Side-chain edits in a minibinder against Thermobacillus RNA 2',3'-cyclic phosphodiesterase

The binder covers a surface of Thermobacillus RNA 2',3'-cyclic phosphodiesterase where strands and loops present arginines, a lysine, aromatic rings and prolines. The starting design, 66 residues long, meets it with two helices and a short tail. All structures and changes in binding described here are computed, and none is measured.

Target sequence: MSEKQRLFIGLAVPDDVRRQLLMRLDGWRERFAFARWAHPDDWHITLHFIGETDADRIPAIVRALDESAAGARPFDVELRGLGTFGPPARPAVLHVLPAGRLEPLRALHAALGSALAQAIGFQPDARPYRPHLTLARKYAGAAPWNPASAAAETFGASWTARDACLFRSRLGHFPMYEILHRAPFGE

Starting binder, the first working design: QDLSKEELKQIFTALYYALFDFAERLENAGRNGDGPDRELAERIADQFFYLLDKFEYDFWYSDLFQ

Co-folded model of the target and the binder:
Amino acid sequence: MSEKQRLFIGLAVPDDVRRQLLMRLDGWRERFAFARWAHPDDWHITLHFIGETDADRIPAIVRALDESAAGARPFDVELRGLGTFGPPARPAVLHVLPAGRLEPLRALHAALGSALAQAIGFQPDARPYRPHLTLARKYAGAAPWNPASAAAETFGASWTARDACLFRSRLGHFPMYEILHRAPFGE
Amino acid sequence: QDLSKEELKQIFTALYYALFDFAERLENAGRNGDGPDRELAERIADQFFYLLDKFEYDFWYSDLFQ
């Protein structure tokens, strides 16, 4: 039996956009009382959460990812403002949502889900795909969360996504994730 | 008897926070502890954080919470 690997596929954040987010991060950490903040090197937008998989399945996953990516064209990703998910008074997640035209991202998600189902028996989630970039988890402030806190934040960044990545979770590490493979989009 | 959508939200929220708190306690015990059980505590904590990551799509970004 090969070693189990914890895998997901997503869009990585380019270095220049990471630096723009980093310019805001310390201020956000001081103002927003969330218990656990994502490492900047771990920032991503998940396409599919694969989960625990035998390492010998990785070549088939990489082929499915390459095939799906080759059928996609580069597309713009826009990040706009902060928001939360979960109970309004105690949000579970502080995030940035992709904005603008999301059709290419949703098409890539659908194509990749089908390719993974074919290649490894992956069961794509039938529910609507809701892309996001998680900044922090578990609100822990003494006072109820005020939604205006995040809504008042202005932040914008954009880039052209040109690849999708296979990520592996590293047990006991922070940052937690490493890129095993980058699959470039087509022309 | 079926649970209402609001009851399900309350249950999943309580479970998420309890599991998160437990995972943090185990992680801190592993990082700050000494002796042979350190690695076990860290591994258990990582399993719980993995489950919490998996549930992000099953709870917070699902139609249940829309």

Trial 1. The sequence containing Glu24Val/Glu56Tyr/Gln66Lys is predicted to bind more loosely than the working design and is set aside. Originally, Glu24 in the first helix pairs with target Lys138, Glu56 in the second pairs with target Arg137 and hydrogen-bonds to His132 and Thr134, and the tail's Gln66 rests against target Arg130. The variant cannot be placed reliably, but removing acids from a basic surface is a plausible cost.

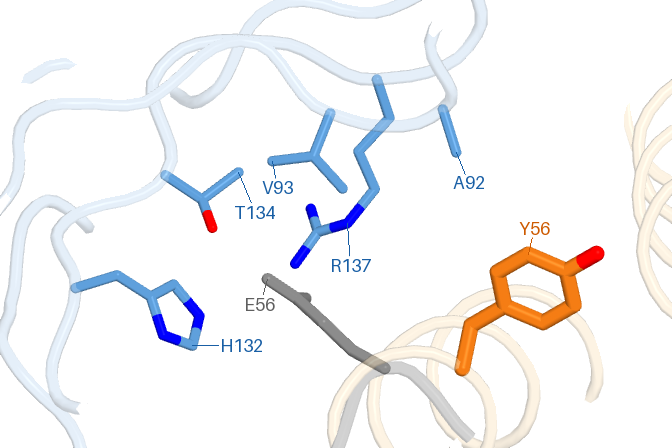
Glu56Tyr is laid onto the earlier pose near target His132, Thr134 and Arg137, with the old side chain gray, the new one orange and target residues blue. These views use one predicted model apiece and draw its polar contacts as dashes; the text counts only contacts that most of the models share.

Trial 2. With Glu24Leu/Phe49Ile/Glu56Tyr in place, the binder is predicted to underperform the working design, which stands. The same acids are removed, along with the ring of binder Phe49 that lies against target Arg36. The new contacts are uncertain, though neither leucine nor tyrosine can supply the lost charge.

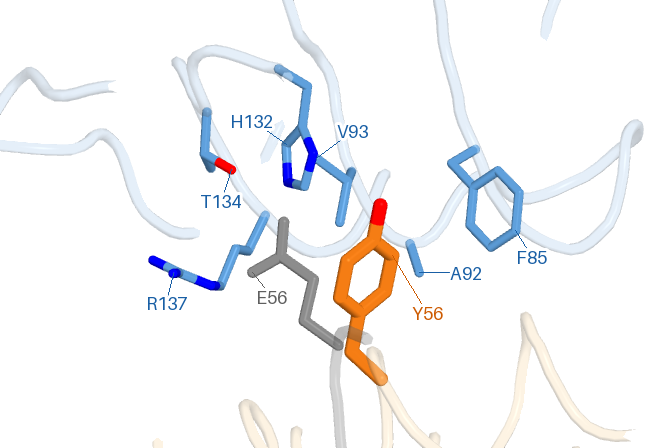
Glu56Tyr is shown with target Val93, His132, Thr134 and Arg137.

Trial 3. What Glu24Lys/Glu27Gly/Gln66Tyr produces is weaker predicted binding, and the edits are dropped. No dependable pose emerges. Lys24 would put a positive charge near target Lys138, while Gly27 gives up a salt bridge to target Arg36 and may loosen the helix. Either could matter, as could the change beside target Arg130.

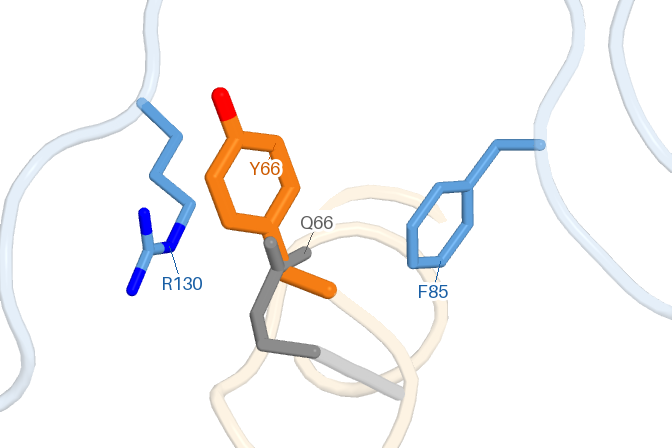
Gln66Tyr is shown with target Phe85 and Arg130.

Trial 4. The sequence containing Thr13Asp/Tyr17Phe/Phe65Tyr is predicted to bind more tightly and becomes the working design. Asp13 keeps the threonine's contact with target Pro87. Phe17 loses the tyrosine's hydrogen bonds to the backbone of target Arg90 and Pro91, but still lies against Arg90 and Lys138 and now reaches Pro87 and Ala92. Tyr65 settles on target Gly86, where phenylalanine had no lasting contact. Broader coverage of this proline-rich loop may explain the gain, though no edit is isolated.

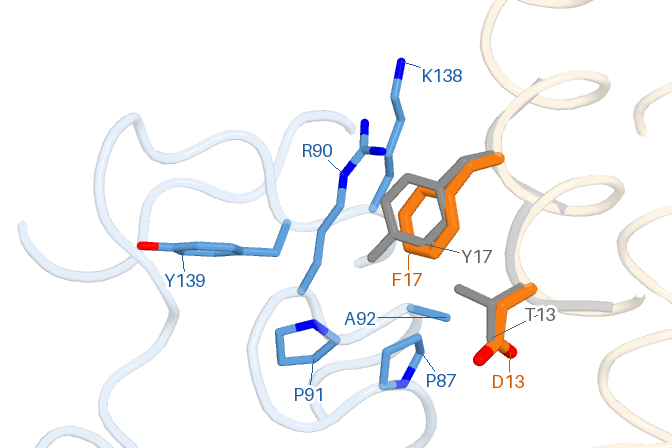
Tyr17Phe and Thr13Asp are shown with target Pro87, Arg90, Pro91, Ala92 and Lys138.

Trial 5. With Asp13Val/Asp53Asn in place, the binder roughly matches the working design in predicted binding, and the edits are not kept. Val13 touches target Pro87 as aspartate did. In the second helix, Asn53 exchanges a salt bridge to target Arg137 for a hydrogen bond and leaves target Phe49. Neither acid appears essential, unless the effects cancel.

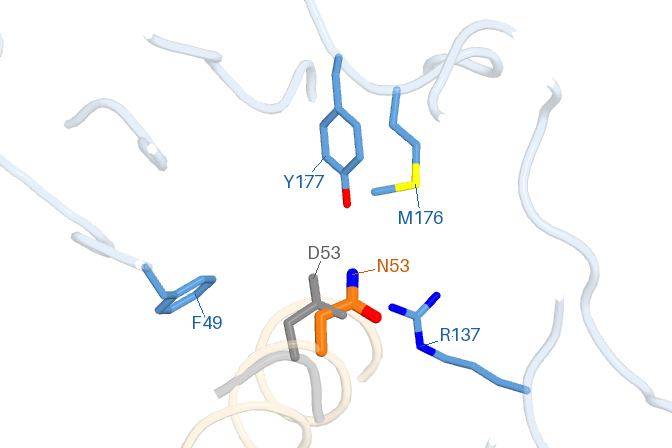
Asp53Asn is shown with target Phe49, Arg137 and Tyr177.

Trial 6. What Phe49Ile/Tyr65Gln produces is much weaker predicted binding, so the working design stays. The binder loses the rings that lay against target Arg36 and Gly86, and its position becomes uncertain. Flat aromatic faces suit both an arginine and an exposed glycine backbone, and the replacements probably cover them less well.

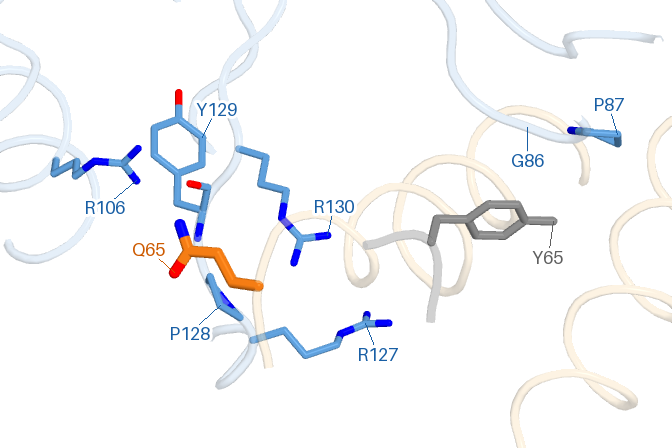
Tyr65Gln is laid onto the earlier pose near target Gly86, Pro87 and Arg130.

Trial 7. The sequence containing Glu42Val/Asp46Glu/Glu56Gln is predicted to bind more loosely and is discarded. Glu42 had no persistent target contact, while Asp46 touched target Leu171 and hydrogen-bonded to Arg6 through a backbone group. Gln56 keeps the size of glutamate without the charge that paired with target Arg137. That loss is a reasonable suspect, but there is no trustworthy pose to check it against.

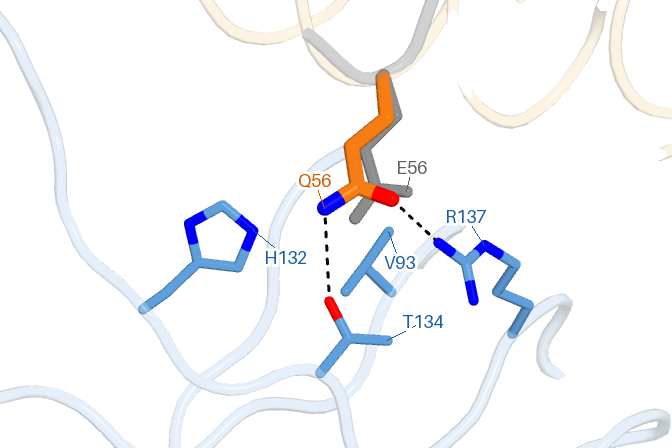
Glu56Gln is shown with target Val93, His132, Thr134 and Arg137.

Trial 8. With Asp13Arg/Tyr57Phe/Asp63Ser in place, the binder is predicted to underperform the working design, which is retained. Arg13 still meets target Pro87, and Phe57 still meets target Phe49. Ser63, in the tail, loses the aspartate's salt bridge to target Arg130, and binder Phe17 slips off target Ala92. The shift toward positive charge probably suits this basic surface poorly.

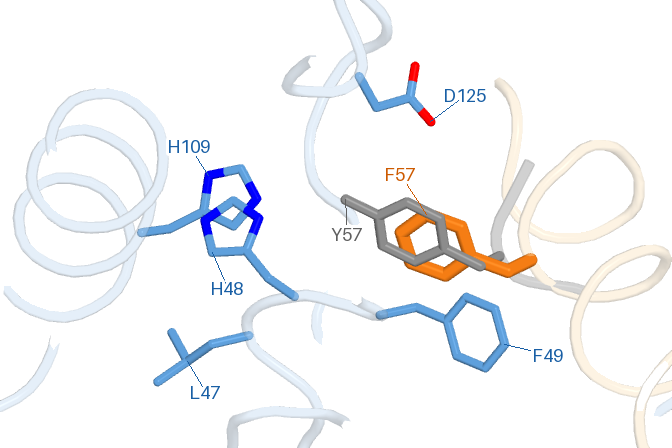
Tyr57Phe is shown with target His48, Phe49 and Asp125.

Trial 9. What Asp53Met/Phe59Tyr/Trp60Val produces is tighter predicted binding, and all three edits are carried forward. The end of the second helix rearranges its contacts. Trp60 had covered target Phe85, Gly86 and Ala92. Now Tyr59, whose predecessor only grazed target Arg127, covers Gly86, Pro87 and Ala92. The smaller Val60 fits against target Phe85, Arg130 and His132, with a backbone hydrogen bond to Arg130, and binder Tyr61 gains contact with target Arg127 and Tyr129. This repacking seems to outweigh the salt bridges lost from Asp53 to target Arg137 and from Asp21 to target Lys138. Met53 itself only brushes target Phe49 and Tyr177.

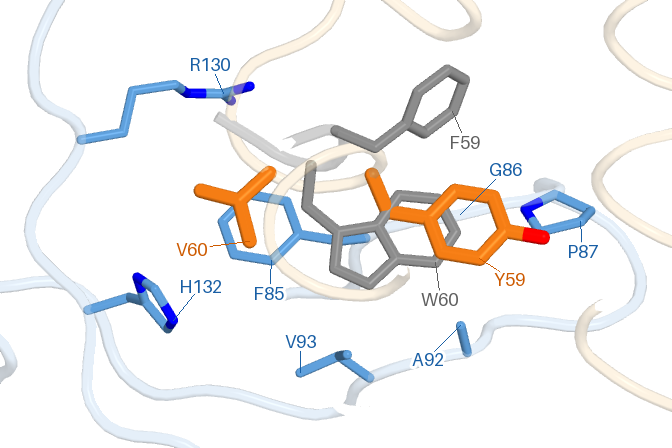
Trp60Val and Phe59Tyr are shown with target Phe85, Gly86, Pro87, Ala92, Arg130 and His132.

Trial 10. The sequence containing Asp21His/Tyr61Glu is predicted to bind far more loosely and is not adopted. Asp21 was only marginally touching target Lys138, whereas Tyr61 lay along target Arg127, Tyr129 and Arg130. Losing that ring is the likelier cause, although the variant's placement is too uncertain to confirm it.

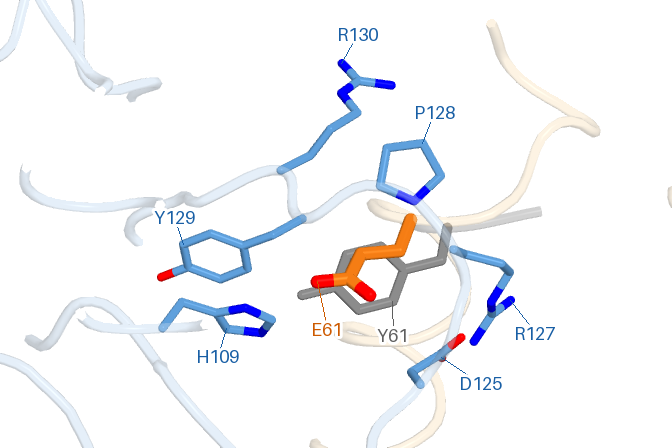
Tyr61Glu is shown with target Asp125, Arg127, Tyr129 and Arg130.

Trial 11. With Ala18Gly/Gln47Glu in place, the binder is predicted to outperform the working design and replaces it. Position 18, in the first helix, has no regular target contact before or after. In the second helix, Glu47 turns a glancing contact with target Arg6 into a salt bridge, which plausibly outweighs its closeness to the like-charged target Glu52. Binder Asp21 also recovers its pairing with target Lys138, and Phe17 its contact with target Ala92.

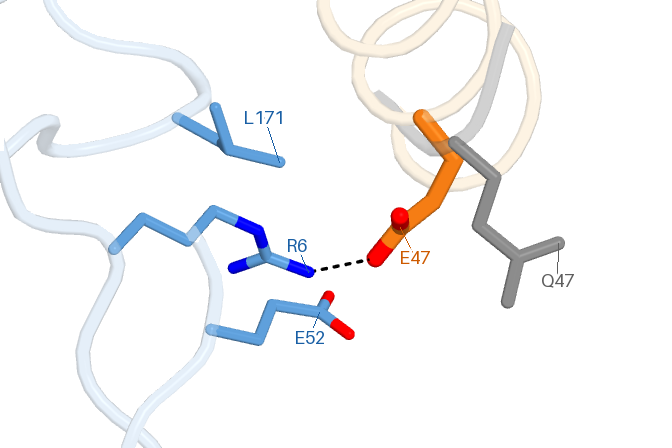
Gln47Glu is shown with target Arg6, Glu52 and Leu171.

Trial 12. What Ile44Leu/Phe55Met produces is tighter predicted binding, and this becomes the working design. Neither of these second-helix positions holds a contact with the target, before or after. Elsewhere, binder Asp46 gains a salt bridge to target Arg6, and Tyr16 and Tyr50 hydrogen-bond to the backbone of target Ala92 and Glu52 respectively, while some other contacts lapse. An adjustment in helix packing is possible, but the contacts give no direct explanation.

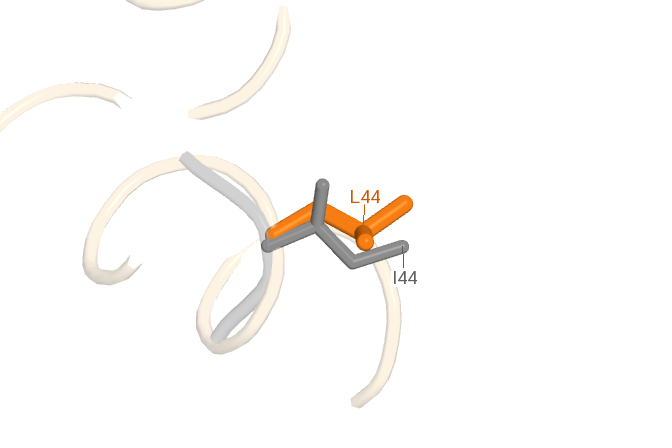
Ile44Leu is shown, with no target residue close enough to be drawn.

Trial 13. The sequence containing Glu24Trp/Leu52Phe is predicted to bind far more loosely and is set aside. Trp24 abandons the salt bridge to target Lys138 and lies against target Arg36, which binder Phe49 no longer touches. Phe52 presses on target Arg137, which leucine only skimmed, and binder Tyr16 loses its hydrogen bond to target Ala92. The added bulk appears to displace useful contacts.

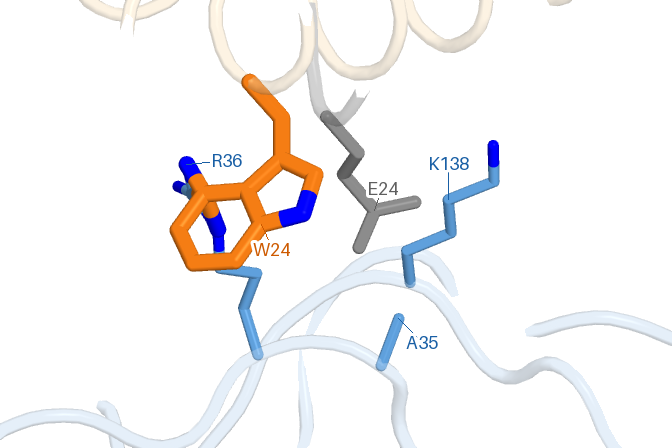
Glu24Trp is shown with target Ala35, Arg36 and Lys138.

Trial 14. With Phe20Tyr/Met53Asn/Tyr61Glu in place, the binder is predicted to underperform the working design, which is unchanged. Tyr20 keeps the phenylalanine's contacts with target Arg36, Arg137 and Lys138. Asn53 trades contact with target Phe49 for a hydrogen bond to Arg137. Glu61 retains target Arg127 but leaves Pro128, Tyr129 and Arg130, and sits near the like-charged Asp125. Lost packing and repulsion there would fit trial 10 as well.

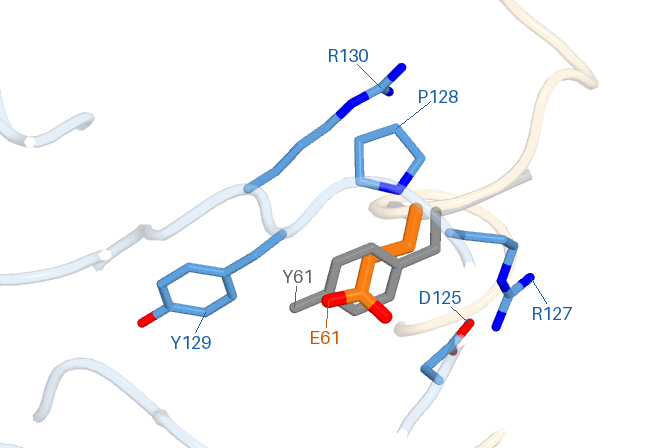
Tyr61Glu is shown with target Asp125, Arg127, Pro128, Tyr129 and Arg130.

Trial 15. What Leu52Gln/Tyr59Glu produces is much weaker predicted binding, and the edits are dropped. Gln52, like leucine, scarcely meets target Arg137. Glu59 gives up the tyrosine's place on target Gly86, Pro87 and Ala92 and only grazes Asp125 and Arg127. The binder shifts, Asp58 loses its salt bridge to target Arg127, and Val60 loses its contact with target Phe85 and its hydrogen bond to Arg130. The ring at 59 probably helps seat this end of the helix.

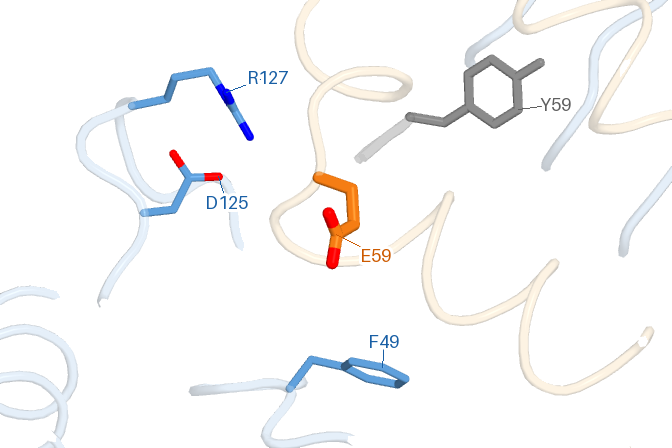
Tyr59Glu is shown with the old binder laid onto the new pose, near target Phe49, Asp125 and Arg127.

The best design comes from trial 12 and carries the edits of trials 4, 9, 11 and 12. It is predicted to bind far more tightly than the start, with a confidently modelled interface.

Final binder: QDLSKEELKQIFDALYFGLFDFAERLENAGRNGDGPDRELAERLADEFFYLLMKMEYDYVYSDLYQ

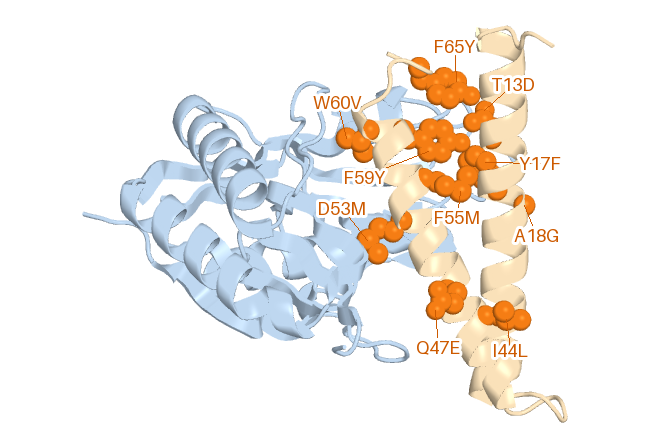
The whole final complex is shown with the target pale blue, the binder pale orange and side chains that differ from the start as orange spheres.

The predictions favor a binder that answers this target's basic residues with acids: Asp21 and Glu24 for Lys138, Glu27 for Arg36, Asp46 and Glu47 for Arg6, Glu56 for Arg137, and Asp58 for Arg127. They favor aromatic rings at binder positions 17, 59 and 65 over the target loop around Pro87, at 20 and 49 against target Arg36, at 50 and 57 against target Phe49, and at 61 along the target stretch from Arg127 to Arg130. A compact hydrophobic residue at 60 accompanies Tyr59 well, while positions 13 and 53 appear more tolerant.

The predictions disfavor replacing Glu24 or Glu56, putting isoleucine at 49, and exchanging Tyr59 or Tyr61 for glutamate, basic though the surface is. Because every trial combines edits, these preferences are inferences, best supported where a pattern recurs.